# Designing a nanobody against a Streptomyces DUF4242 protein

How does a binder grip a surface where oily and charged groups sit side by side? This site on a DUF4242 domain-containing protein from Streptomyces has strands bearing leucine, valine and arginine, next to a helix rich in glutamate. Covering the hydrophobic groups is generally favourable, but stripping water from the charges has a cost.

The target sequence: MYLVHARLRTVPPAEVPDDLREAARTGLCPADGVEHLAVHPQSADLFTLGFYLLSDSLEEAEQHAESVCRRLLAARALPESRLLGVGVPLMPVSLPDRWADSR

The starting binder, a nanobody of 124 residues: QVQLQESGGGLVQAGGSLRLSCAASGRTFSTLVMGWFRQAPGKEREFVAAVSRSGGSTYYADSVKGRFTISRDNAKNTVFLQMNSLKPEDTAVYYCAGNKENFHYFEDEFYDYWGKGTQVTVSS

Predicted structure:
Amino acid sequence: MYLVHARLRTVPPAEVPDDLREAARTGLCPADGVEHLAVHPQSADLFTLGFYLLSDSLEEAEQHAESVCRRLLAARALPESRLLGVGVPLMPVSLPDRWADSR
Amino acid sequence: QVQLQESGGGLVQAGGSLRLSCAASGRTFSTLVMGWFRQAPGKEREFVAAVSRSGGSTYYADSVKGRFTISRDNAKNTVFLQMNSLKPEDTAVYYCAGNKENFHYFEDEFYDYWGKGTQVTVSS
Repeated sequence: MYLVHARLRTVPPAEVPDDLREAARTGLCPADGVEHLAVHPQSADLFTLGFYLLSDSLEEAEQHAESVCRRLLAARALPESRLLGVGVPLMPVSLPDRWADSR
Repeated sequence: QVQLQESGGGLVQAGGSLRLSCAASGRTFSTLVMGWFRQAPGKEREFVAAVSRSGGSTYYADSVKGRFTISRDNAKNTVFLQMNSLKPEDTAVYYCAGNKENFHYFEDEFYDYWGKGTQVTVSS
């Protein structure tokens, strides 16, 4: 299980919607292969998605996260945004059976 | 502080290959995510490729996937860009860049250190 962060900025600059978490999760489909999606608003126009992925390698997980993130943008499941980058958080997490996206 | 110096640019025929090198000075090279960007005349600087601190993870712009390979040698403080099947649209100044976060940014604004660039010209 890998946790991969994708960081995005709204374009044009606009406040991140209050329903971002619900909209992003509703936009996922089974073919995306995402076990869980965490959503972290960070500032007015900046937010982070956390993808929990079953991949064979970190490189596969990072590429998988980028691919799903771009699909969600194309499907308009996210506010119009620019994908700034992908990476791994400093503290890896185990698979959450009761994960609450409160961070 | 890190200082970056690119080399290996030049003139090459379409379909040819070049290998760019970026030598880093300073003791913190292995703590940086390294990348290559390029800028053609009259265009914005664009992302080409990035490589993790260890070299285990790589990212490529769609326009170069399958043709370009980024790699690094932390013992020699060097990052490389192998460019194969070159096209005239690959003509640009190529920049080596490093960022202090363990994060593969696709935007130049997040990179902390920059080389001076090396010219690559691909003739038809």

All structures and effects on binding described here are computed predictions, not laboratory measurements. Residues are numbered sequentially along each chain, without an antibody numbering scheme.

The nanobody's CDR2 loop faces the target's acidic helix, around E59 and E62, while its CDR3 loop lies along the strands carrying the target's R7, R9 and R82 to G87. Each round makes one or more replacements in the current lead, the best design so far.

## Round 1: S57K

The binder's S57, in CDR2, hydrogen bonds to target E62. Does S57K reduce the predicted affinity?

Yes, it does, and the starting design stays. The variant has no reliable bound pose. Lysine looks like a natural partner for an acidic helix, but its long side chain may not fit here.

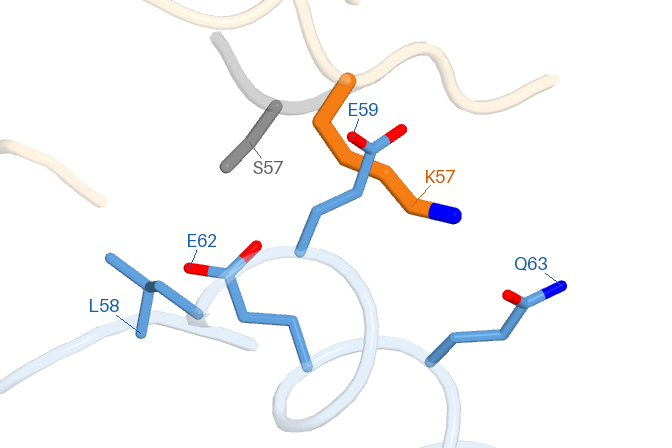
S57K, with the old side chain in gray, the new one in orange, and target L58, E59, E62 and Q63 in blue. In every panel, a dashed line is a polar contact in that particular model; the text follows the consensus of the predictions, so the two can differ.

## Round 2: G56H

Next door, the binder's G56 only grazes target E59. Would G56H hurt binding?

No, it is predicted to have no real effect, and it is not kept. Histidine also just brushes E59, so the added ring seems to find little to do.

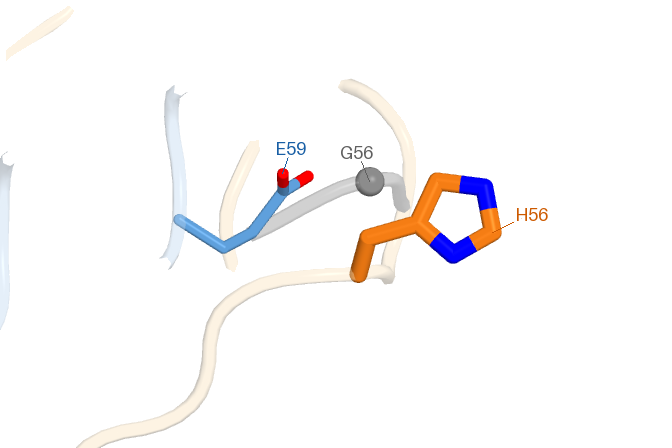
G56H beside target E59.

## Round 3: G55T

The binder's G55, also in CDR2, has no lasting contact with the target. Is G55T a gain, a loss or a wash?

A wash, by prediction. Threonine rests against target L58, while binder H104 gains a hydrogen bond to target E62 and packing against V86. These extra contacts bring no clear benefit, and glycine stays.

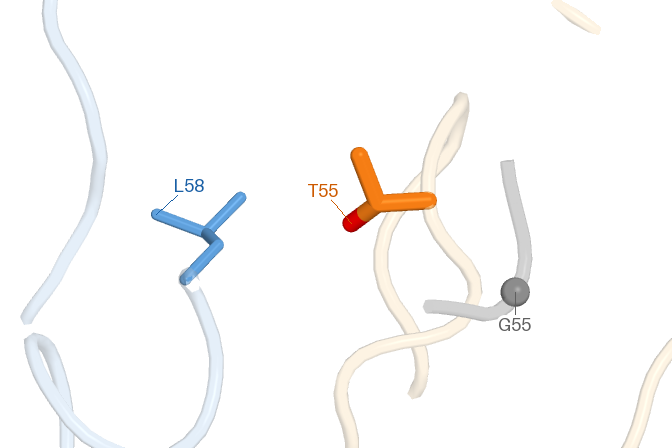
G55T near target L58, with the old binder laid onto the new pose.

## Round 4: E101V

In CDR3, the binder's E101 forms a salt bridge with target R7. Is E101V an upgrade over the current lead?

No, it is a large predicted downgrade, and the binder can no longer be placed with confidence. Valine cannot pair with arginine's positive charge, which probably explains the loss.

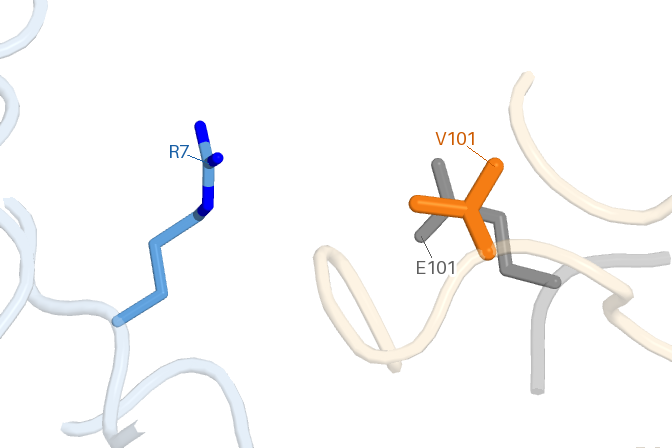
E101V beside target R7.

## Round 5: S57Y+F106W

Binder S57 hydrogen bonds to target E62. Binder F106, in CDR3, lies against target E66, L83, L84 and G85, and its backbone hydrogen bonds to that of L84. Does binding get worse or better with S57Y+F106W?

Much worse, the prediction says, with no dependable pose. Both side chains grow, so crowding is plausible, but neither replacement can be blamed alone.

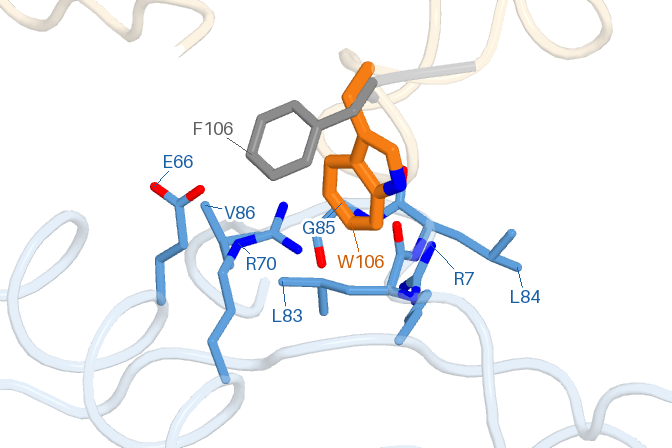
F106W among target R7, E66, R70, L83, L84, G85 and V86, with the variant laid onto the earlier design's pose.

## Round 6: R53W+H104F

The binder's R53, in CDR2, makes no consistent target contact, while its H104, in CDR3, shares a backbone hydrogen bond with target V86. What is the effect of R53W+H104F?

Favourable: predicted binding improves, and this becomes the current lead. W53 still has no steady partner. F104 keeps the backbone bond and now leans on target E62. Elsewhere, binder Y59 gains a hydrogen bond to target E66, and binder Y105 packs against target R7. Better packing around F104 is a tempting explanation, but the two replacements are never tested apart.

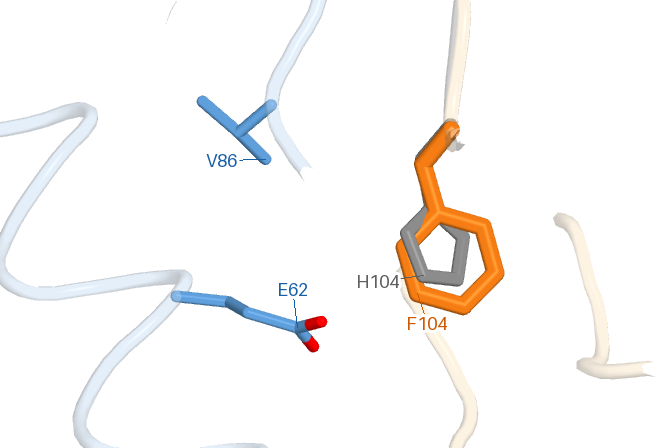
H104F with target E62 and V86.

## Round 7: F103Y

The binder's F103, in CDR3, nestles against H5, R7, G85, V86 and G87 on the target's strands. Does F103Y reduce affinity?

Yes, predicted affinity falls. Tyrosine hydrogen bonds to target H5 and R7, and binder N102 gains a bond to the backbone of target V88, but the packing against G85 goes. Accommodating the hydroxyl may unseat the ring, costing more than the new bonds return.

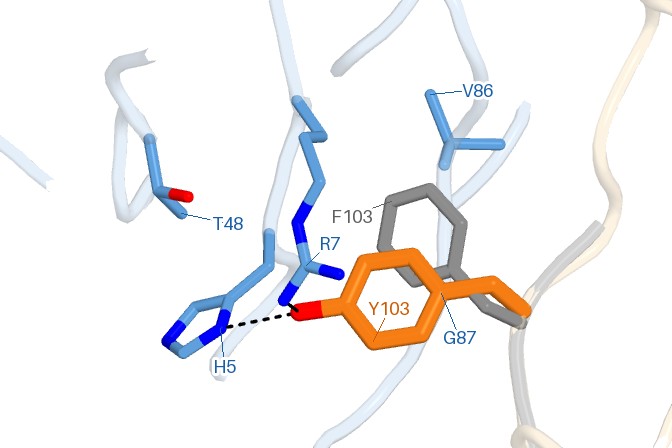
F103Y among target H5, R7, T48, V86 and G87, with the old binder laid onto the new pose.

## Round 8: F106L

In the current lead, binder F106 touches target E66 and the stretch from L83 to V86, pairing backbones with L84. Would F106L hurt how the binder sticks?

Yes, it is predicted to hurt badly, and no trustworthy pose emerges. Leucine is still hydrophobic, so this space between helix and strand probably calls for the broad, flat shape of a phenyl ring.

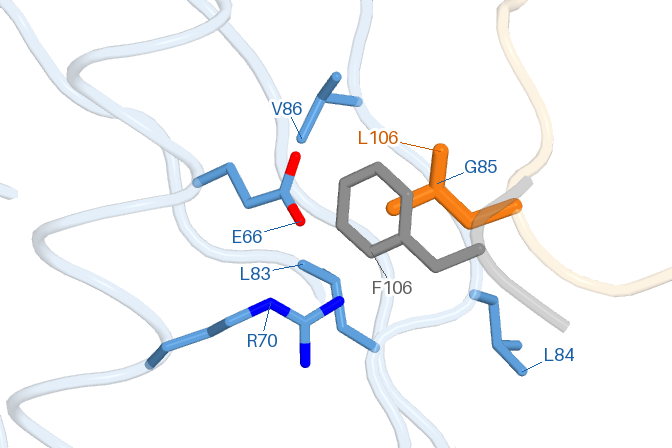
F106L with target E66, R70, L83, L84, G85 and V86.

## Round 9: F103L

Binder F103 covers target H5, R7 and G85 to G87. Is F103L a gain, a loss or a wash?

A heavy predicted loss, leaving the binder's placement uncertain. The target's glycines leave its backbone exposed, and a flat ring likely covers that surface better than branched leucine can.

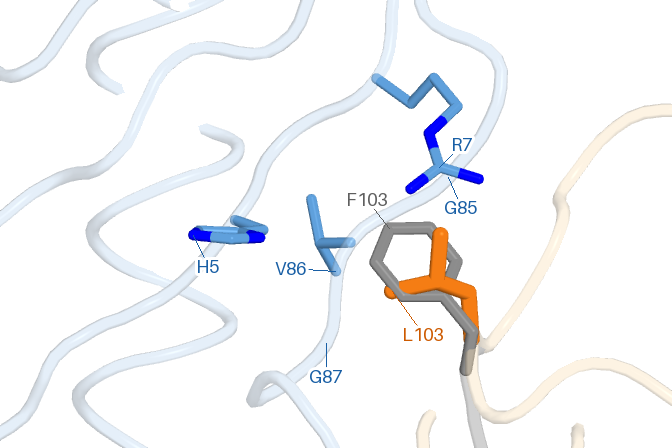
F103L with target H5, R7, G85, V86 and G87.

## Round 10: F103Q

The same patch under binder F103 includes the target's polar H5 and R7, and glutamine can form hydrogen bonds. Is F103Q an upgrade?

No, it is a steep downgrade in modelled binding, again without a convincing pose. A flexible amide apparently cannot stand in for the ring's packing.

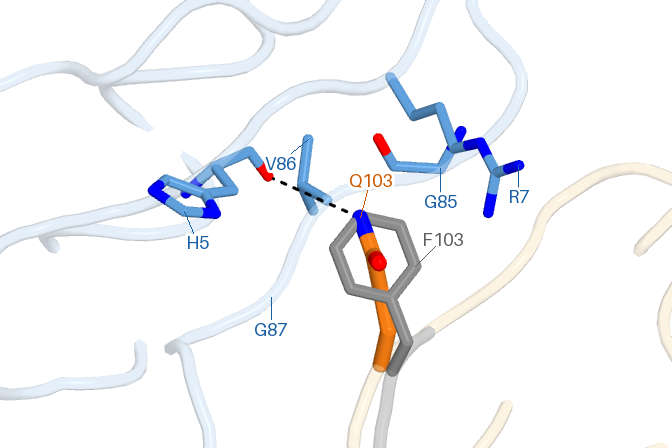
F103Q with target H5, R7, G85, V86 and G87.

## Round 11: Y59F

In CDR2, binder Y59 sits against target E62, Q63, E66 and V86, and hydrogen bonds to E66. Does binding get worse or better when Y59F removes its hydroxyl?

Far better, by prediction, and Y59F joins the current lead. Phenylalanine gives up the hydrogen bond but packs against the same residues, and the backbone of binder T58 gains hydrogen bonds to target E59 and Q63. The hydroxyl may have been costly to pull out of water, or may have kept the loop from settling against the helix.

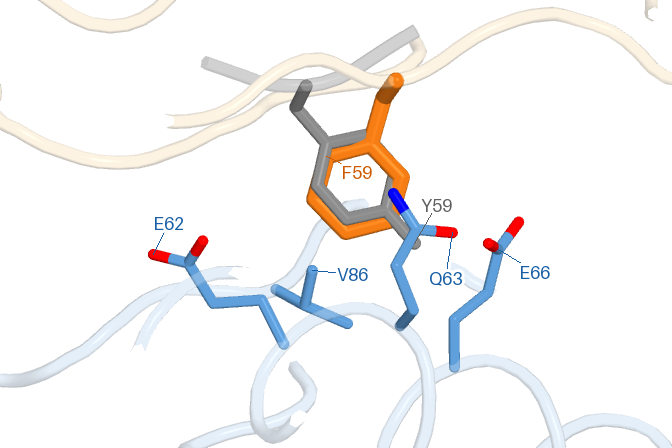
Y59F with target E62, Q63, E66 and V86.

## Round 12: F103Y

With F59 in place, binder F103 still contacts target H5, R7 and G85 to G87. What does F103Y do in this setting?

It is unfavourable: computed binding suffers. The ring again loses target G85, this time with no new hydrogen bonds, and binder F104 loses its packing against target V86. The repeat suggests that the hydroxyl disturbs how the ring sits.

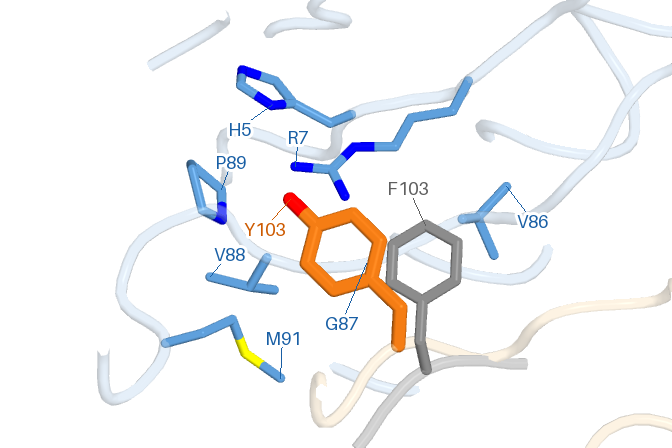
F103Y among target H5, R7, V86, G87, V88, P89 and M91.

## Round 13: S57G

Binder S57 now rests against target E59 as well as hydrogen bonding to E62. Does S57G reduce affinity?

No, it raises the predicted affinity and is carried forward. Glycine only skims E59 and E62, and binder T58 loses its hydrogen bonds to target E59, so the contacts do not explain the gain. Given the lysine result, one possibility is that this spot favours minimal bulk or a freer backbone.

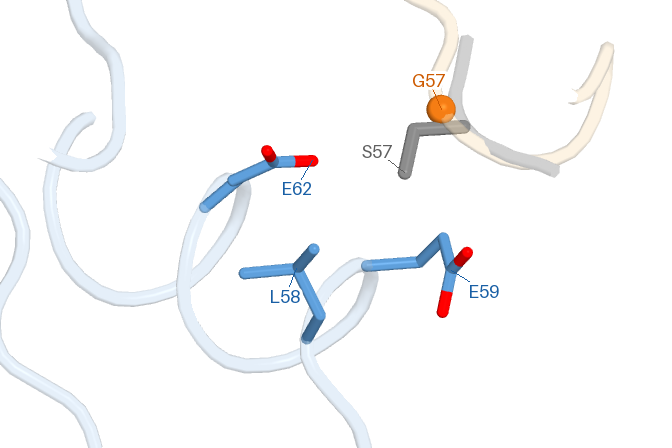
S57G beside target L58, E59 and E62.

## Round 14: E101I

Binder E101 holds its salt bridge to target R7 and also touches L95. Would E101I hurt binding?

Yes, it is expected to. Isoleucine makes no lasting contact with the target. As with valine earlier, the likely cause is the loss of a negative partner for R7.

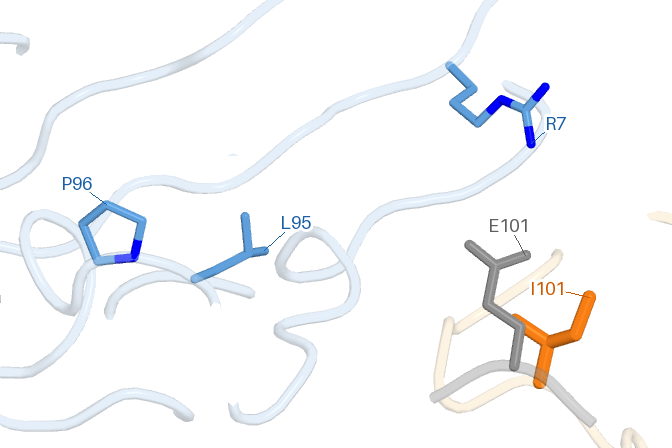
E101I with target R7, L95 and P96.

## Round 15: E107S

The binder's E107, in CDR3, lies against target R82 and L84 and forms a salt bridge with R82. Is E107S a gain, a loss or a wash?

A large predicted loss. Serine hardly reaches either residue, which suggests that glutamate contributes both its charge and its length.

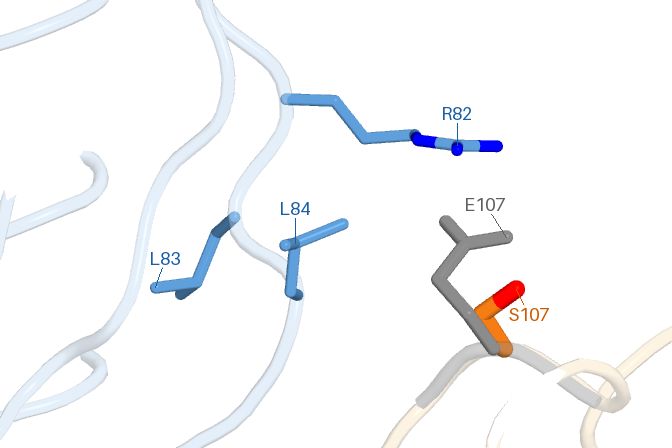
E107S with target R82, L83 and L84.

## Round 16: T58H

In CDR2, binder T58 hydrogen bonds through its backbone to target Q63. Is T58H an upgrade over the current lead?

No, it is a sideways move in predicted binding, so threonine stays. Histidine keeps that bond and adds backbone and side-chain hydrogen bonds to target E59. These may do little more than replace bonds to water.

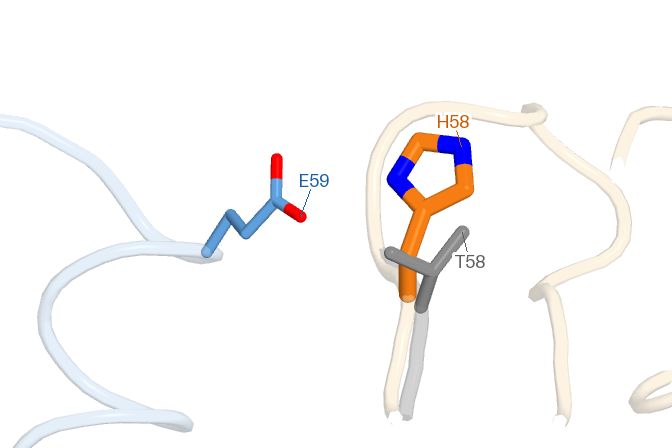
T58H beside target E59.

## Round 17: F103R+F110I

Binder F103 covers target H5, R7 and G85 to G87, while binder F110, further along CDR3, meets target L84 and R98. Does binding get worse or better with F103R+F110I?

Far worse, according to the prediction, which yields no credible pose. Placing arginine next to target R7 could cause repulsion, and isoleucine could cover L84 less well, but this round cannot separate the two.

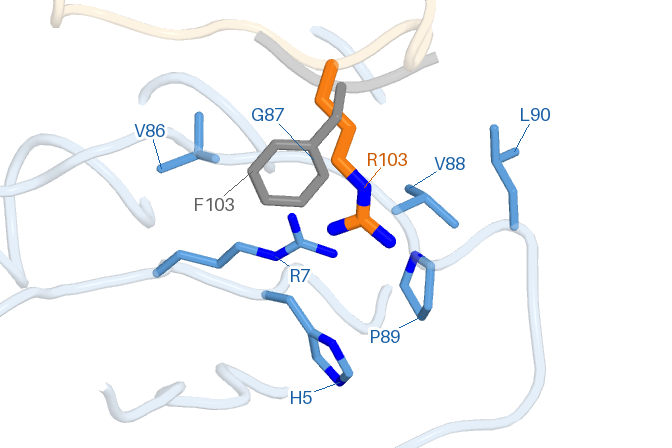
F103R among target H5, R7, V86, G87, V88, P89 and L90.

## Round 18: N102I

The binder's N102, in CDR3, rests on L90 in a target loop. How does N102I affect binding?

Very unfavourably: modelled binding drops sharply. Isoleucine still touches L90, so the contacts offer no explanation. Perhaps a side chain that branches close to the backbone cannot support the loop shape that asparagine allows.

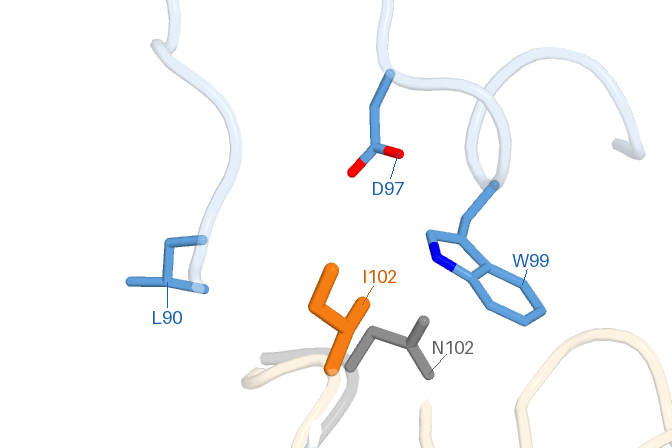
N102I with target L90, D97 and W99.

## Round 19: E109Y

Binder E109, in CDR3, forms a salt bridge with target R9. Does E109Y reduce affinity?

Yes, predicted affinity falls a long way. Tyrosine hydrogen bonds to R9, but the salt bridge is gone and the binder shifts on the target. A bulky, neutral side chain seems a poor substitute for the charge.

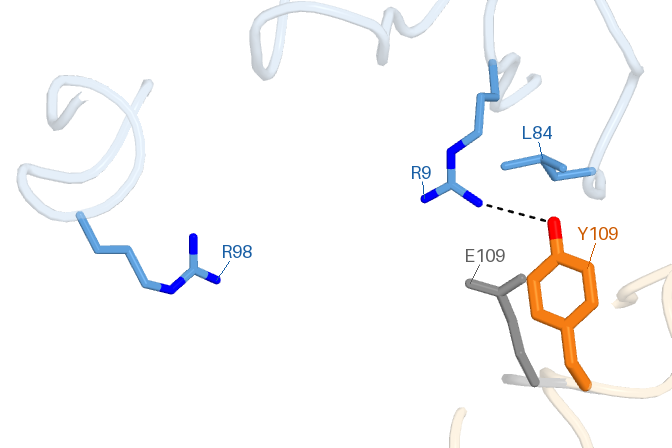
E109Y with target R9, L84 and R98.

## The resulting design

The best design is the current lead from round 13, carrying R53W+S57G+Y59F+H104F. It is predicted to bind far better than the starting nanobody, and its interface is modelled with confidence.

Its sequence: QVQLQESGGGLVQAGGSLRLSCAASGRTFSTLVMGWFRQAPGKEREFVAAVSWSGGGTFYADSVKGRFTISRDNAKNTVFLQMNSLKPEDTAVYYCAGNKENFFYFEDEFYDYWGKGTQVTVSS

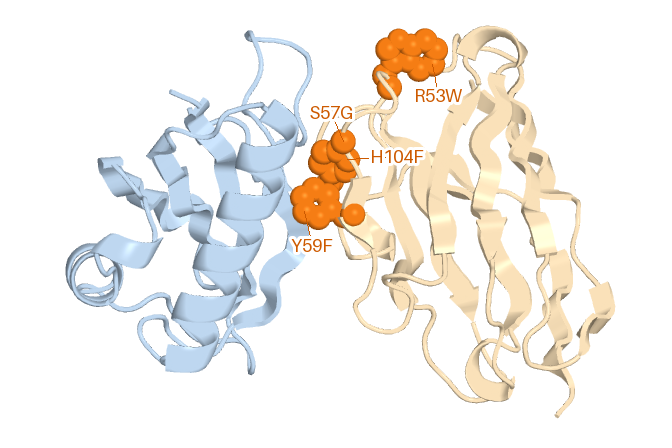
The whole final complex, with the target in pale blue, the binder in pale orange and the side chains that differ from the start as orange spheres.

## What this target wants from a binder

The predictions favour a CDR3 that lays aromatic rings across the target's strands. Binder F104 and F106 pair their backbones with target V86 and L84, while binder F103 covers the patch around target G85 and G87. Phenylalanine beats tyrosine, leucine and glutamine at 103, and leucine at 106. Binder Y105 and F110 add contacts, though neither is tested alone, and the benefit of F104 is known only together with W53.

Around these rings, the target's arginines favour acidic partners: binder E101 for R7, E107 for R82 and E109 for R9. Every neutral replacement tried at these positions weakens predicted binding. Binder N102 is also worth keeping, despite its hydrophobic neighbour on the target.

Against the acidic helix, the predictions favour phenylalanine at binder position 59 and glycine at 57, while the replacements tried at 55, 56 and 58 make little difference. Avoid lysine at 57 and a hydroxyl on the rings at 59 and 103. On this surface, well-seated rings and matched charges at the arginines appear to count for more than extra hydrogen bonds.